A lone glutamate sits on a strand of our target, in a patch otherwise rich in lysine and arginine, and our starting antibody Fv meets it with a cluster of arginines. The target is a zinc ribbon domain-containing protein from Chloroflexota.

Target sequence: MMHIRCQRCGWSFTLSQEAVAAALEEVEAQKARHYSLECPHCRKVIKVPVQELRRHRPLSPQPESPPETQDSQE

Starting Fv: VH: EVQLVESGGGLVQPGGSLRLSCAASGFDTSRYYMHWVRKAPGKGLEWVARINARSGSTRYADSVKGRFTISADTSKNTAYLQMNSLRAEDTAVYYCSRAMPGYVLASDYWGQGTLVTVSS VL: DIQMTQSPSSLSASVGDRVTITCRASQDIDDNLAWYQEKPGKAPKLLIYSASTLESGVPSRFSGSRSGTDFTLTISSLQPEDFATYYCQQYDSSPRTFGQGTKVEIK

Backbone model:
């Protein structure tokens, strides 16, 4: 799992191993430097660096979809 | 080849309803955010709604909340905009567009639009 | 909601002129800004995203820049096909908002 905290509002949420793998597939196919998400609380775009995604890369193949955020609170 | 084709526009009286369709080809809508954007006569572009077609997560402009519902059918590769309680100010050309969720959230492909006229 | 103030509302220019269009955001949006071109009867076209990154297939005479919350679209040498209305859009947070547009007319 990958923990993300919105820098604007402080809201915390997580990406599953499957979500991280899907995000990596997408950014590597497009040669992007980061993956963009909307904060579920304040709707700010959060840019997750490819390097952070790689640090959480799962060993197994992943689902097809890009990740979507789920609400969570600290 | 990426294409987006809007349909379902037409003339409707105030208080009426229409459903717009955005048929996509050349890509899988489940991998993208799909947007509706409108342009009223003599006015600029206004974002209306978006959906993540895989998760069903939606967002709406305040001007349409409670009246419009965006949806998607991934088996038909089509997004929809259900417009209820239509008002004269909803008269516009309605575009659908896609935005790549993994890299840039700007809209890289747009359809040609469908005209909605709300008039007595 | 983030307000995008675009200027000018319209301008007239000759082929070969340098054209500059600006947008100001009401709050910090990082580089989460796009520029679109709209021609009558045609779909809007993405020109620039991330404030300064040129979309594939867009002529190099188009460029974008950012200074804080001020964003600029520049056409270095206006061509006949550049008659259009140009919009900025922020995608930093929902709702996504557009500037009011700048109509570029040939003199």
């Amino acid at each position: 799992m990958m923990h993300i905290r919105c820098q604007r509002c402080g809201w915390s949420f997580t990406l599953s191993q499957e979500a991280v793998a899907a995000a990596l597939e997408e950014v590597e196919a497009q040669k992007a430097r980061h993956y963009s998400l909307e904060c579920p609380h304040c709707r700010k775009v959060i840019k997750v660096p490819v390097q952070e995604l790689r640090r959480h890369r799962p060993l197994s193949p992943q689902p097809e979809s890009p990740p979507e955020t789920q609400d969570s609170q600290e | 080849e990426v294409q987006l084709v809007e349909s379902g526009g037409g003339l409707v009286q105030p208080g009426g309803s229409l459903r717009l369709s955005c048929a996509a080809s050349g890509f899988d809508t489940s991998r993208y955010y799909m947007h509706w954007v409108r342009k009223a006569p003599g006015k600029g572009l206004e974002w209306v709604a978006r959906i993540n077609a895989r998760s069903g997560s939606t967002r709406y402009a305040d001007s349409v909340k409670g009246r419009f519902t965006i949806s998607a059918d991934t088996s038909k590769n089509t997004a929809y905009l259900q417009m209820n309680s239509l008002r004269a100010e909803d008269t516009a050309v309605y575009y659908c567009s896609r935005a790549m969720p993994g890299y840039v959230l700007a809209s890289d492909y747009w359809g040609q639009g469908t005209l909605v006229t709300v008039s007595s | 909601d983030i307000q995008m103030t675009q200027s000018p509302s319209s301008l007239s220019a000759s082929v070969g002129d340098r054209v500059t269009i600006t947008c100001r955001a009401s709050q910090d949006i990082d580089d989460n800004l796009a520029w679109y071109q709209e021609k009558p009867g045609k779909a809007p076209k993405l020109l620039i995203y991330s404030a300064s990154t040129l979309e594939s297939g867009v002529p190099s005479r188009f460029s974008g820049s950012r200074s804080g919350t001020d964003f600029t679209l520049t056409i270095s040498s206006l061509q006949p096909e550049d008659f259009a209305t140009y919009y900025c859009q922020q995608y930093d947070s929902s709702p996504r908002t557009f500037g009011q547009g700048t109509k570029v007319e040939i003199k």

Every structure and binding verdict here comes from computation, with nothing measured. Numbering runs sequentially along each chain.

That glutamate is target E38, paired with heavy-chain R50 and R59 and light-chain R96. Light-chain aspartates face the target's basic R8, K44 and K47, while CDR-H3 lies between its strands and the helix carrying E26 and Q30. This is our first working design.

True or false: heavy-chain R59->E + light-chain D92->F would raise predicted affinity? False; it falls. R59 in CDR-H2 pairs with target E38, while D92 in CDR-L3 pairs with target R8 and K44. The mutant cannot be placed reliably, so its contacts are unknown. Facing acid with acid and removing a charge partner could each hurt.

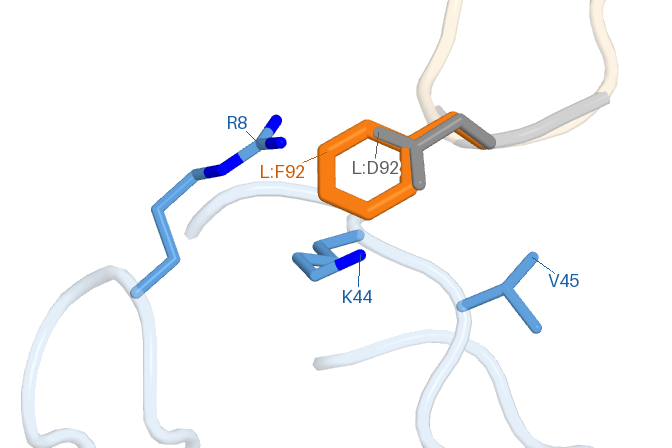
Light-chain D92->F overlaid on the earlier pose near target R8, K44 and V45, with the old side chain gray, the new one orange and target residues blue. The close-ups each come from a single predicted structure, whose polar contacts are dashed; the text goes by what most predictions agree on, which may be fewer bonds.

What does heavy-chain M100->Y + light-chain D31->W do to modelled binding? It reduces it. M100 in CDR-H3 rests against target Q30, and D31 in CDR-L1 forms a salt bridge with target K47. Again no dependable pose emerges; added bulk or lost charge may be responsible.

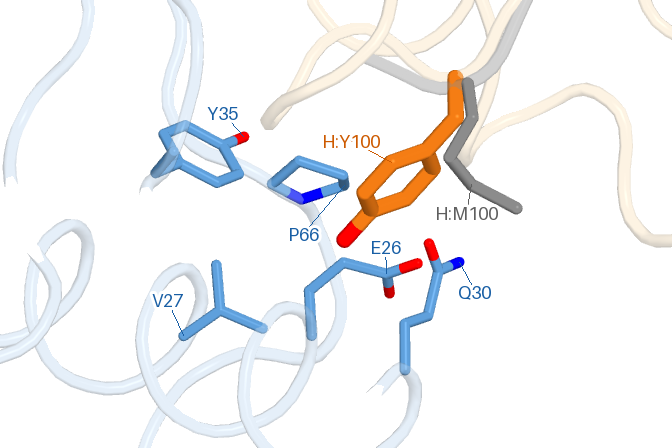
Heavy-chain M100->Y overlaid on the earlier pose near target E26, Q30 and Y35.

Would heavy-chain G102->V make the predicted binding better or worse? Neither. This CDR-H3 glycine only grazes the target, whereas valine nestles against target E26, V27, Q30, A32 and Y35. There is apparently room for it, but more contact brings no clear gain, and glycine stays.

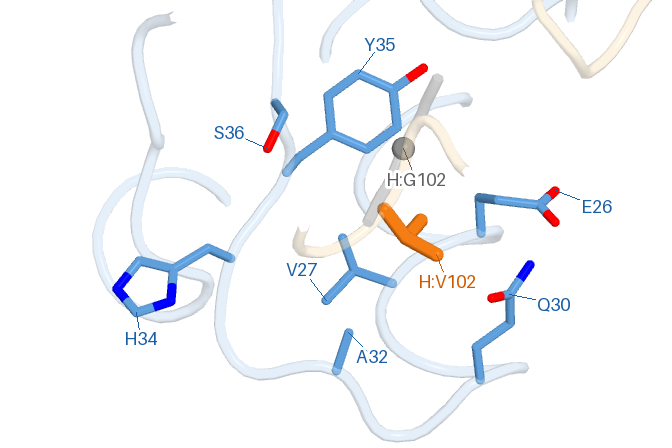
Heavy-chain G102->V among target E26, V27, Q30, A32 and Y35.

Should we expect light-chain D30->E + D92->R to keep, gain or lose binding? It is likely to lose binding. Both aspartates pair with target K44, and the mutant's placement is uncertain. Glutamate preserves the charge at 30, so the likelier culprit is arginine facing target R8 and K44, though neither substitution is tested alone.

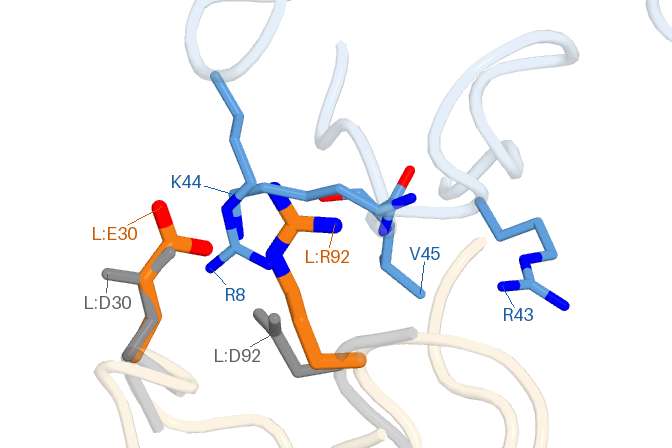
Light-chain D30->E + D92->R overlaid on the earlier pose near target R8, R43 and K44.

Is it true that heavy-chain P101->S + Y103->G boosts computed affinity? No; it stays about level. In CDR-H3, P101 brushes target Y35 and S36, while serine finds no stable contact. Glycine gives up the tyrosine's contact with target Q30 and A32 but keeps the backbone hydrogen bond to S36, suggesting that the backbone matters more here than the ring. We keep the working design.

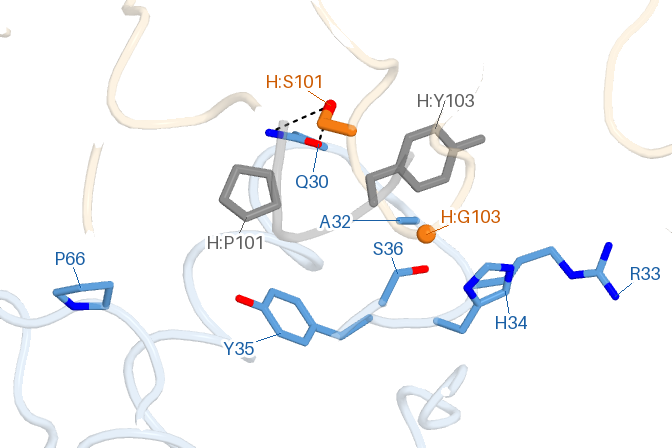
Heavy-chain P101->S + Y103->G beside target Q30, A32, Y35 and S36.

How would you sum up the predicted effect of heavy-chain N52->K + light-chain N32->D? Enhanced binding. In CDR-H2, an asparagine with no lasting contact becomes a lysine paired with target E26. In CDR-L1, a hydrogen bond to target K47 becomes a salt bridge. Heavy-chain R31 and light-chain D31 surrender those same partners, so the new residues may simply be better placed. Credit belongs to the pair, and this mutant becomes the working design.

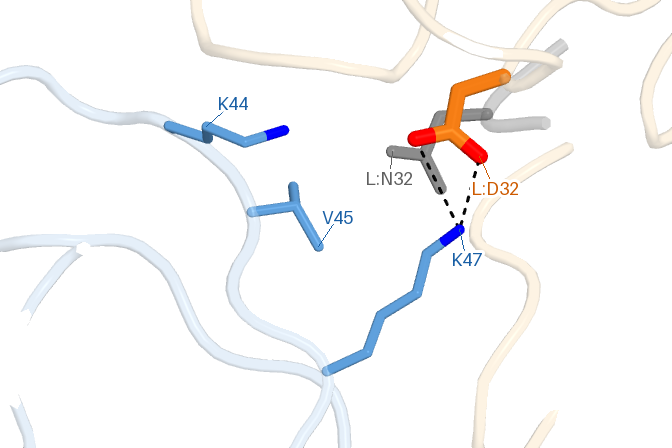
Light-chain N32->D beside target K44, V45 and K47.

Suppose we make light-chain S93->P: is modelled binding better or worse? Worse. This CDR-L3 serine lies against target K44, while proline leans toward R43. Next door, light-chain D92 loses its salt bridge with target R8, and heavy-chain L105 leaves target S36 and V45. The change seems to unsettle its surroundings.

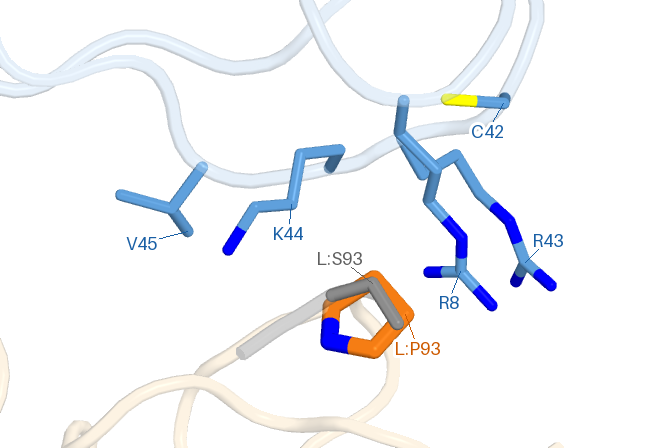
Light-chain S93->P near target R8, R43 and K44.

Is light-chain S93->R expected to keep, gain or lose binding? To lose it. Arginine trades the serine's contact with target K44 for R8 and R43, bringing positive charge close to R8. As with proline, light-chain D92 loses its bridge to target R8, which may be the common cost.

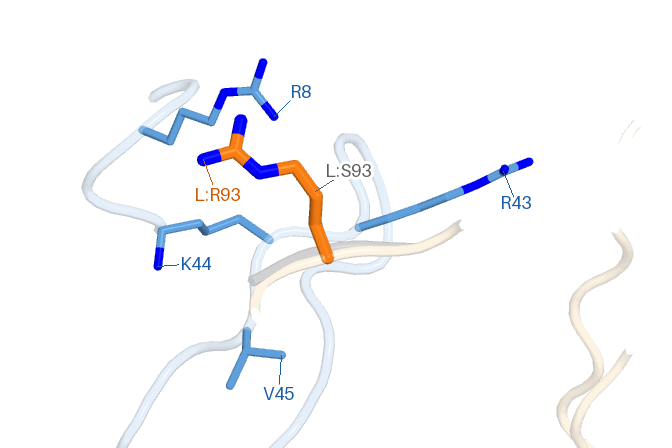
Light-chain S93->R near target R8, R43 and K44.

True or false: heavy-chain A106->I would increase predicted affinity? True, and by a large margin. Neither side chain at this CDR-H3 position holds a contact with the target. The pose shifts, however, bringing heavy-chain R31 against target A29 and heavy-chain Y32 against target Q30. Isoleucine may brace the loop, but direct contacts do not explain the gain. We carry it forward.

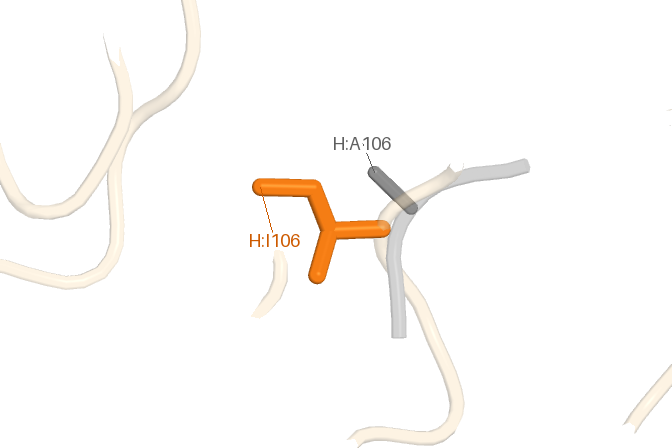
Heavy-chain A106->I, with no target residue close enough to draw.

What follows for computed binding from light-chain D92->I + P95->Q? A large reduction. Isoleucine keeps the backbone hydrogen bond with target V45 and touches K44, but cannot replace the salt bridges to R8 and K44. Light-chain D30 also loses target K44. Position 95, also in CDR-L3, only skims target R43 either way, so the missing charge is the likelier cause, although glutamine could alter the loop.

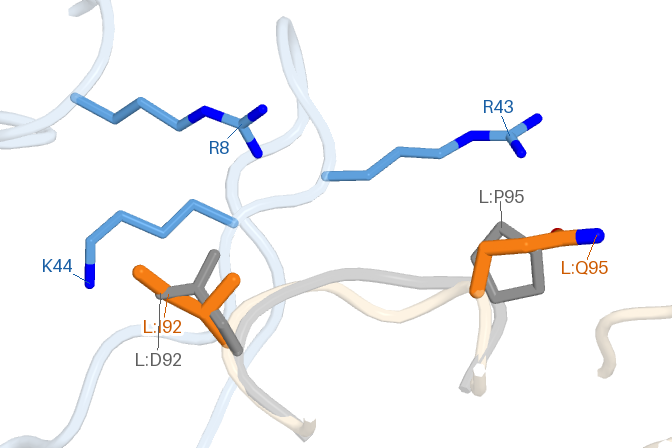
Light-chain D92->I + P95->Q near target R8, R43 and K44.

Would heavy-chain R31->Y + V104->I leave predicted binding worse or better? Better. In CDR-H1, R31 by now pairs with target E25; tyrosine gives that up and lies along E26 and A29, retaining the backbone hydrogen bond to Q30. In CDR-H3, isoleucine extends the valine's contact with target S36 to L37. A closer fit at either site could help, and both enter the working design.

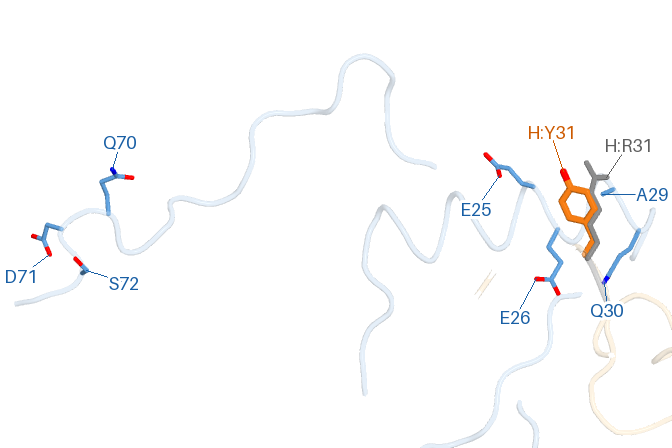
Heavy-chain R31->Y beside target E25, E26, A29 and Q30.

Do you expect heavy-chain G102->D to keep, gain or lose binding? A loss is predicted. In the current pose, the glycine backbone hydrogen-bonds to target Q30, H34 and S36. Aspartate presses against target A32 and H34, losing the bond to H34 and the backbone-to-backbone link with S36. Since valine is tolerated in the earlier pose, the trouble may be charge or the tighter fit now, rather than any side chain at all.

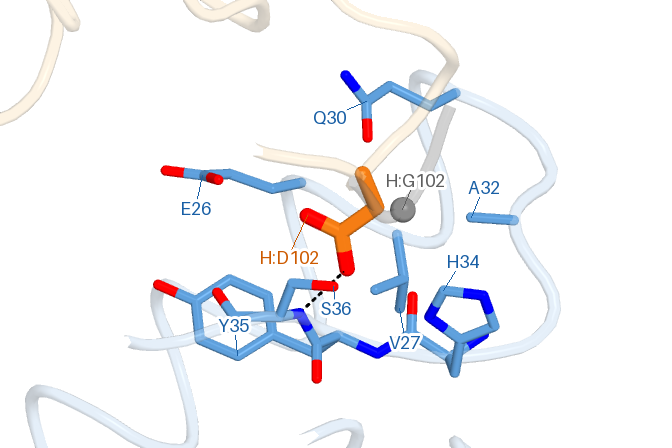
Heavy-chain G102->D among target Q30, A32, H34 and S36.

Is it true that heavy-chain Y31->F strengthens modelled binding? No; it holds about level. Phenylalanine keeps the contacts with target E26 and A29 and the backbone bond to Q30, so the hydroxyl appears dispensable. Tyrosine stays.

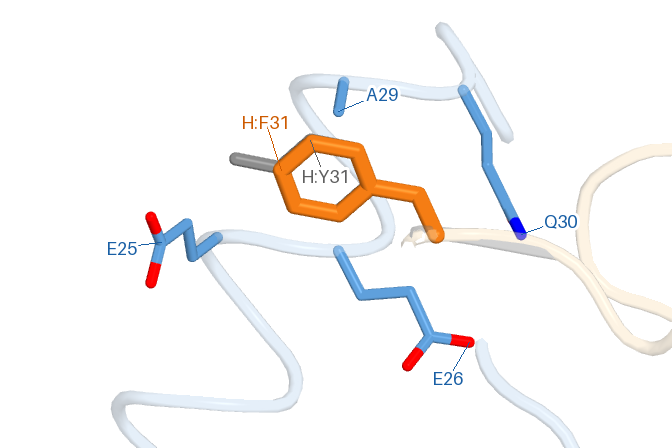
Heavy-chain Y31->F beside target E26, A29 and Q30.

What is the predicted consequence of heavy-chain Y31->R + light-chain S93->D? Reduced binding. Arginine keeps the backbone bond to target Q30 but loses the ring's contact with E26 and A29. Aspartate, replacing a serine that now only brushes the target, gains a salt bridge with target R8. The lost ring may outweigh that bridge, or position 93 may again resist change.

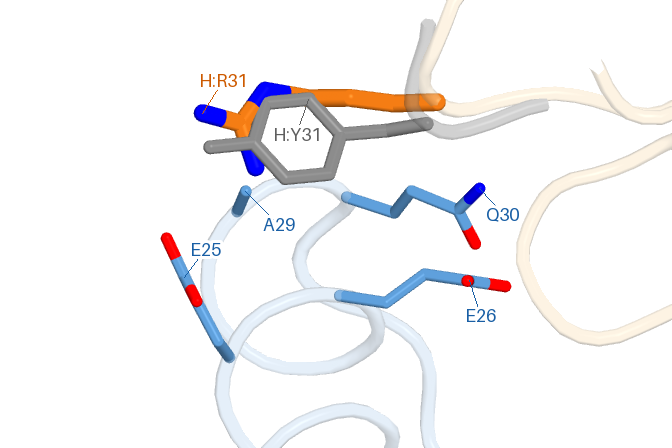
Heavy-chain Y31->R beside target E26, A29 and Q30.

Would heavy-chain P101->S on its own make computed binding better or worse? Neither. Proline now rests against target Q30; serine keeps that contact and adds a hydrogen bond to its backbone, without clear benefit. Proline stays.

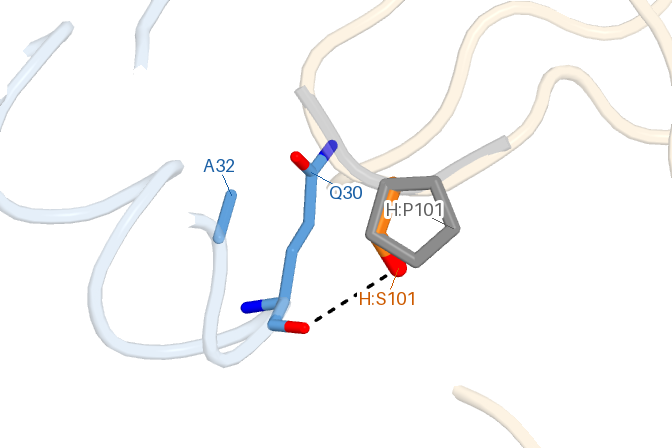
Heavy-chain P101->S near target Q30 and A32.

The best design overall therefore carries heavy-chain R31->Y + N52->K + V104->I + A106->I and light-chain N32->D. Its modelled interface is confident, and it is predicted to bind far better than the start.

Final Fv: VH: EVQLVESGGGLVQPGGSLRLSCAASGFDTSYYYMHWVRKAPGKGLEWVARIKARSGSTRYADSVKGRFTISADTSKNTAYLQMNSLRAEDTAVYYCSRAMPGYILISDYWGQGTLVTVSS VL: DIQMTQSPSSLSASVGDRVTITCRASQDIDDDLAWYQEKPGKAPKLLIYSASTLESGVPSRFSGSRSGTDFTLTISSLQPEDFATYYCQQYDSSPRTFGQGTKVEIK

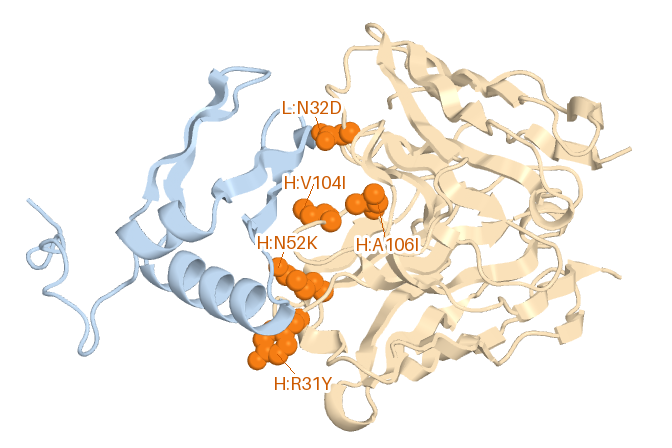
The final complex, with the target pale blue, the binder pale orange and side chains that differ from the start as orange spheres.

So what does this target want? The predictions favor acidic residues at light-chain 30, 32 and 92, facing target K44, K47 and R8, and basic residues at heavy-chain 50, 52 and 54, facing target E38, E26 and E25. They favor an aromatic ring at heavy-chain 31 against the helix. In CDR-H3 they favor an uncharged 102 with its backbone free to bond to target S36, hydrophobic residues at 104 and 105 against the strands, and isoleucine at 106, which gives the largest gain without steadily touching the target. Heavy-chain 101 accepts proline or serine.

They disfavor aspartate at heavy-chain 102 and proline or arginine in place of light-chain S93. Every mutant lacking light-chain D92 also fares worse, though each carries another substitution, so the cautious choice is to keep that aspartate facing the target's basic patch.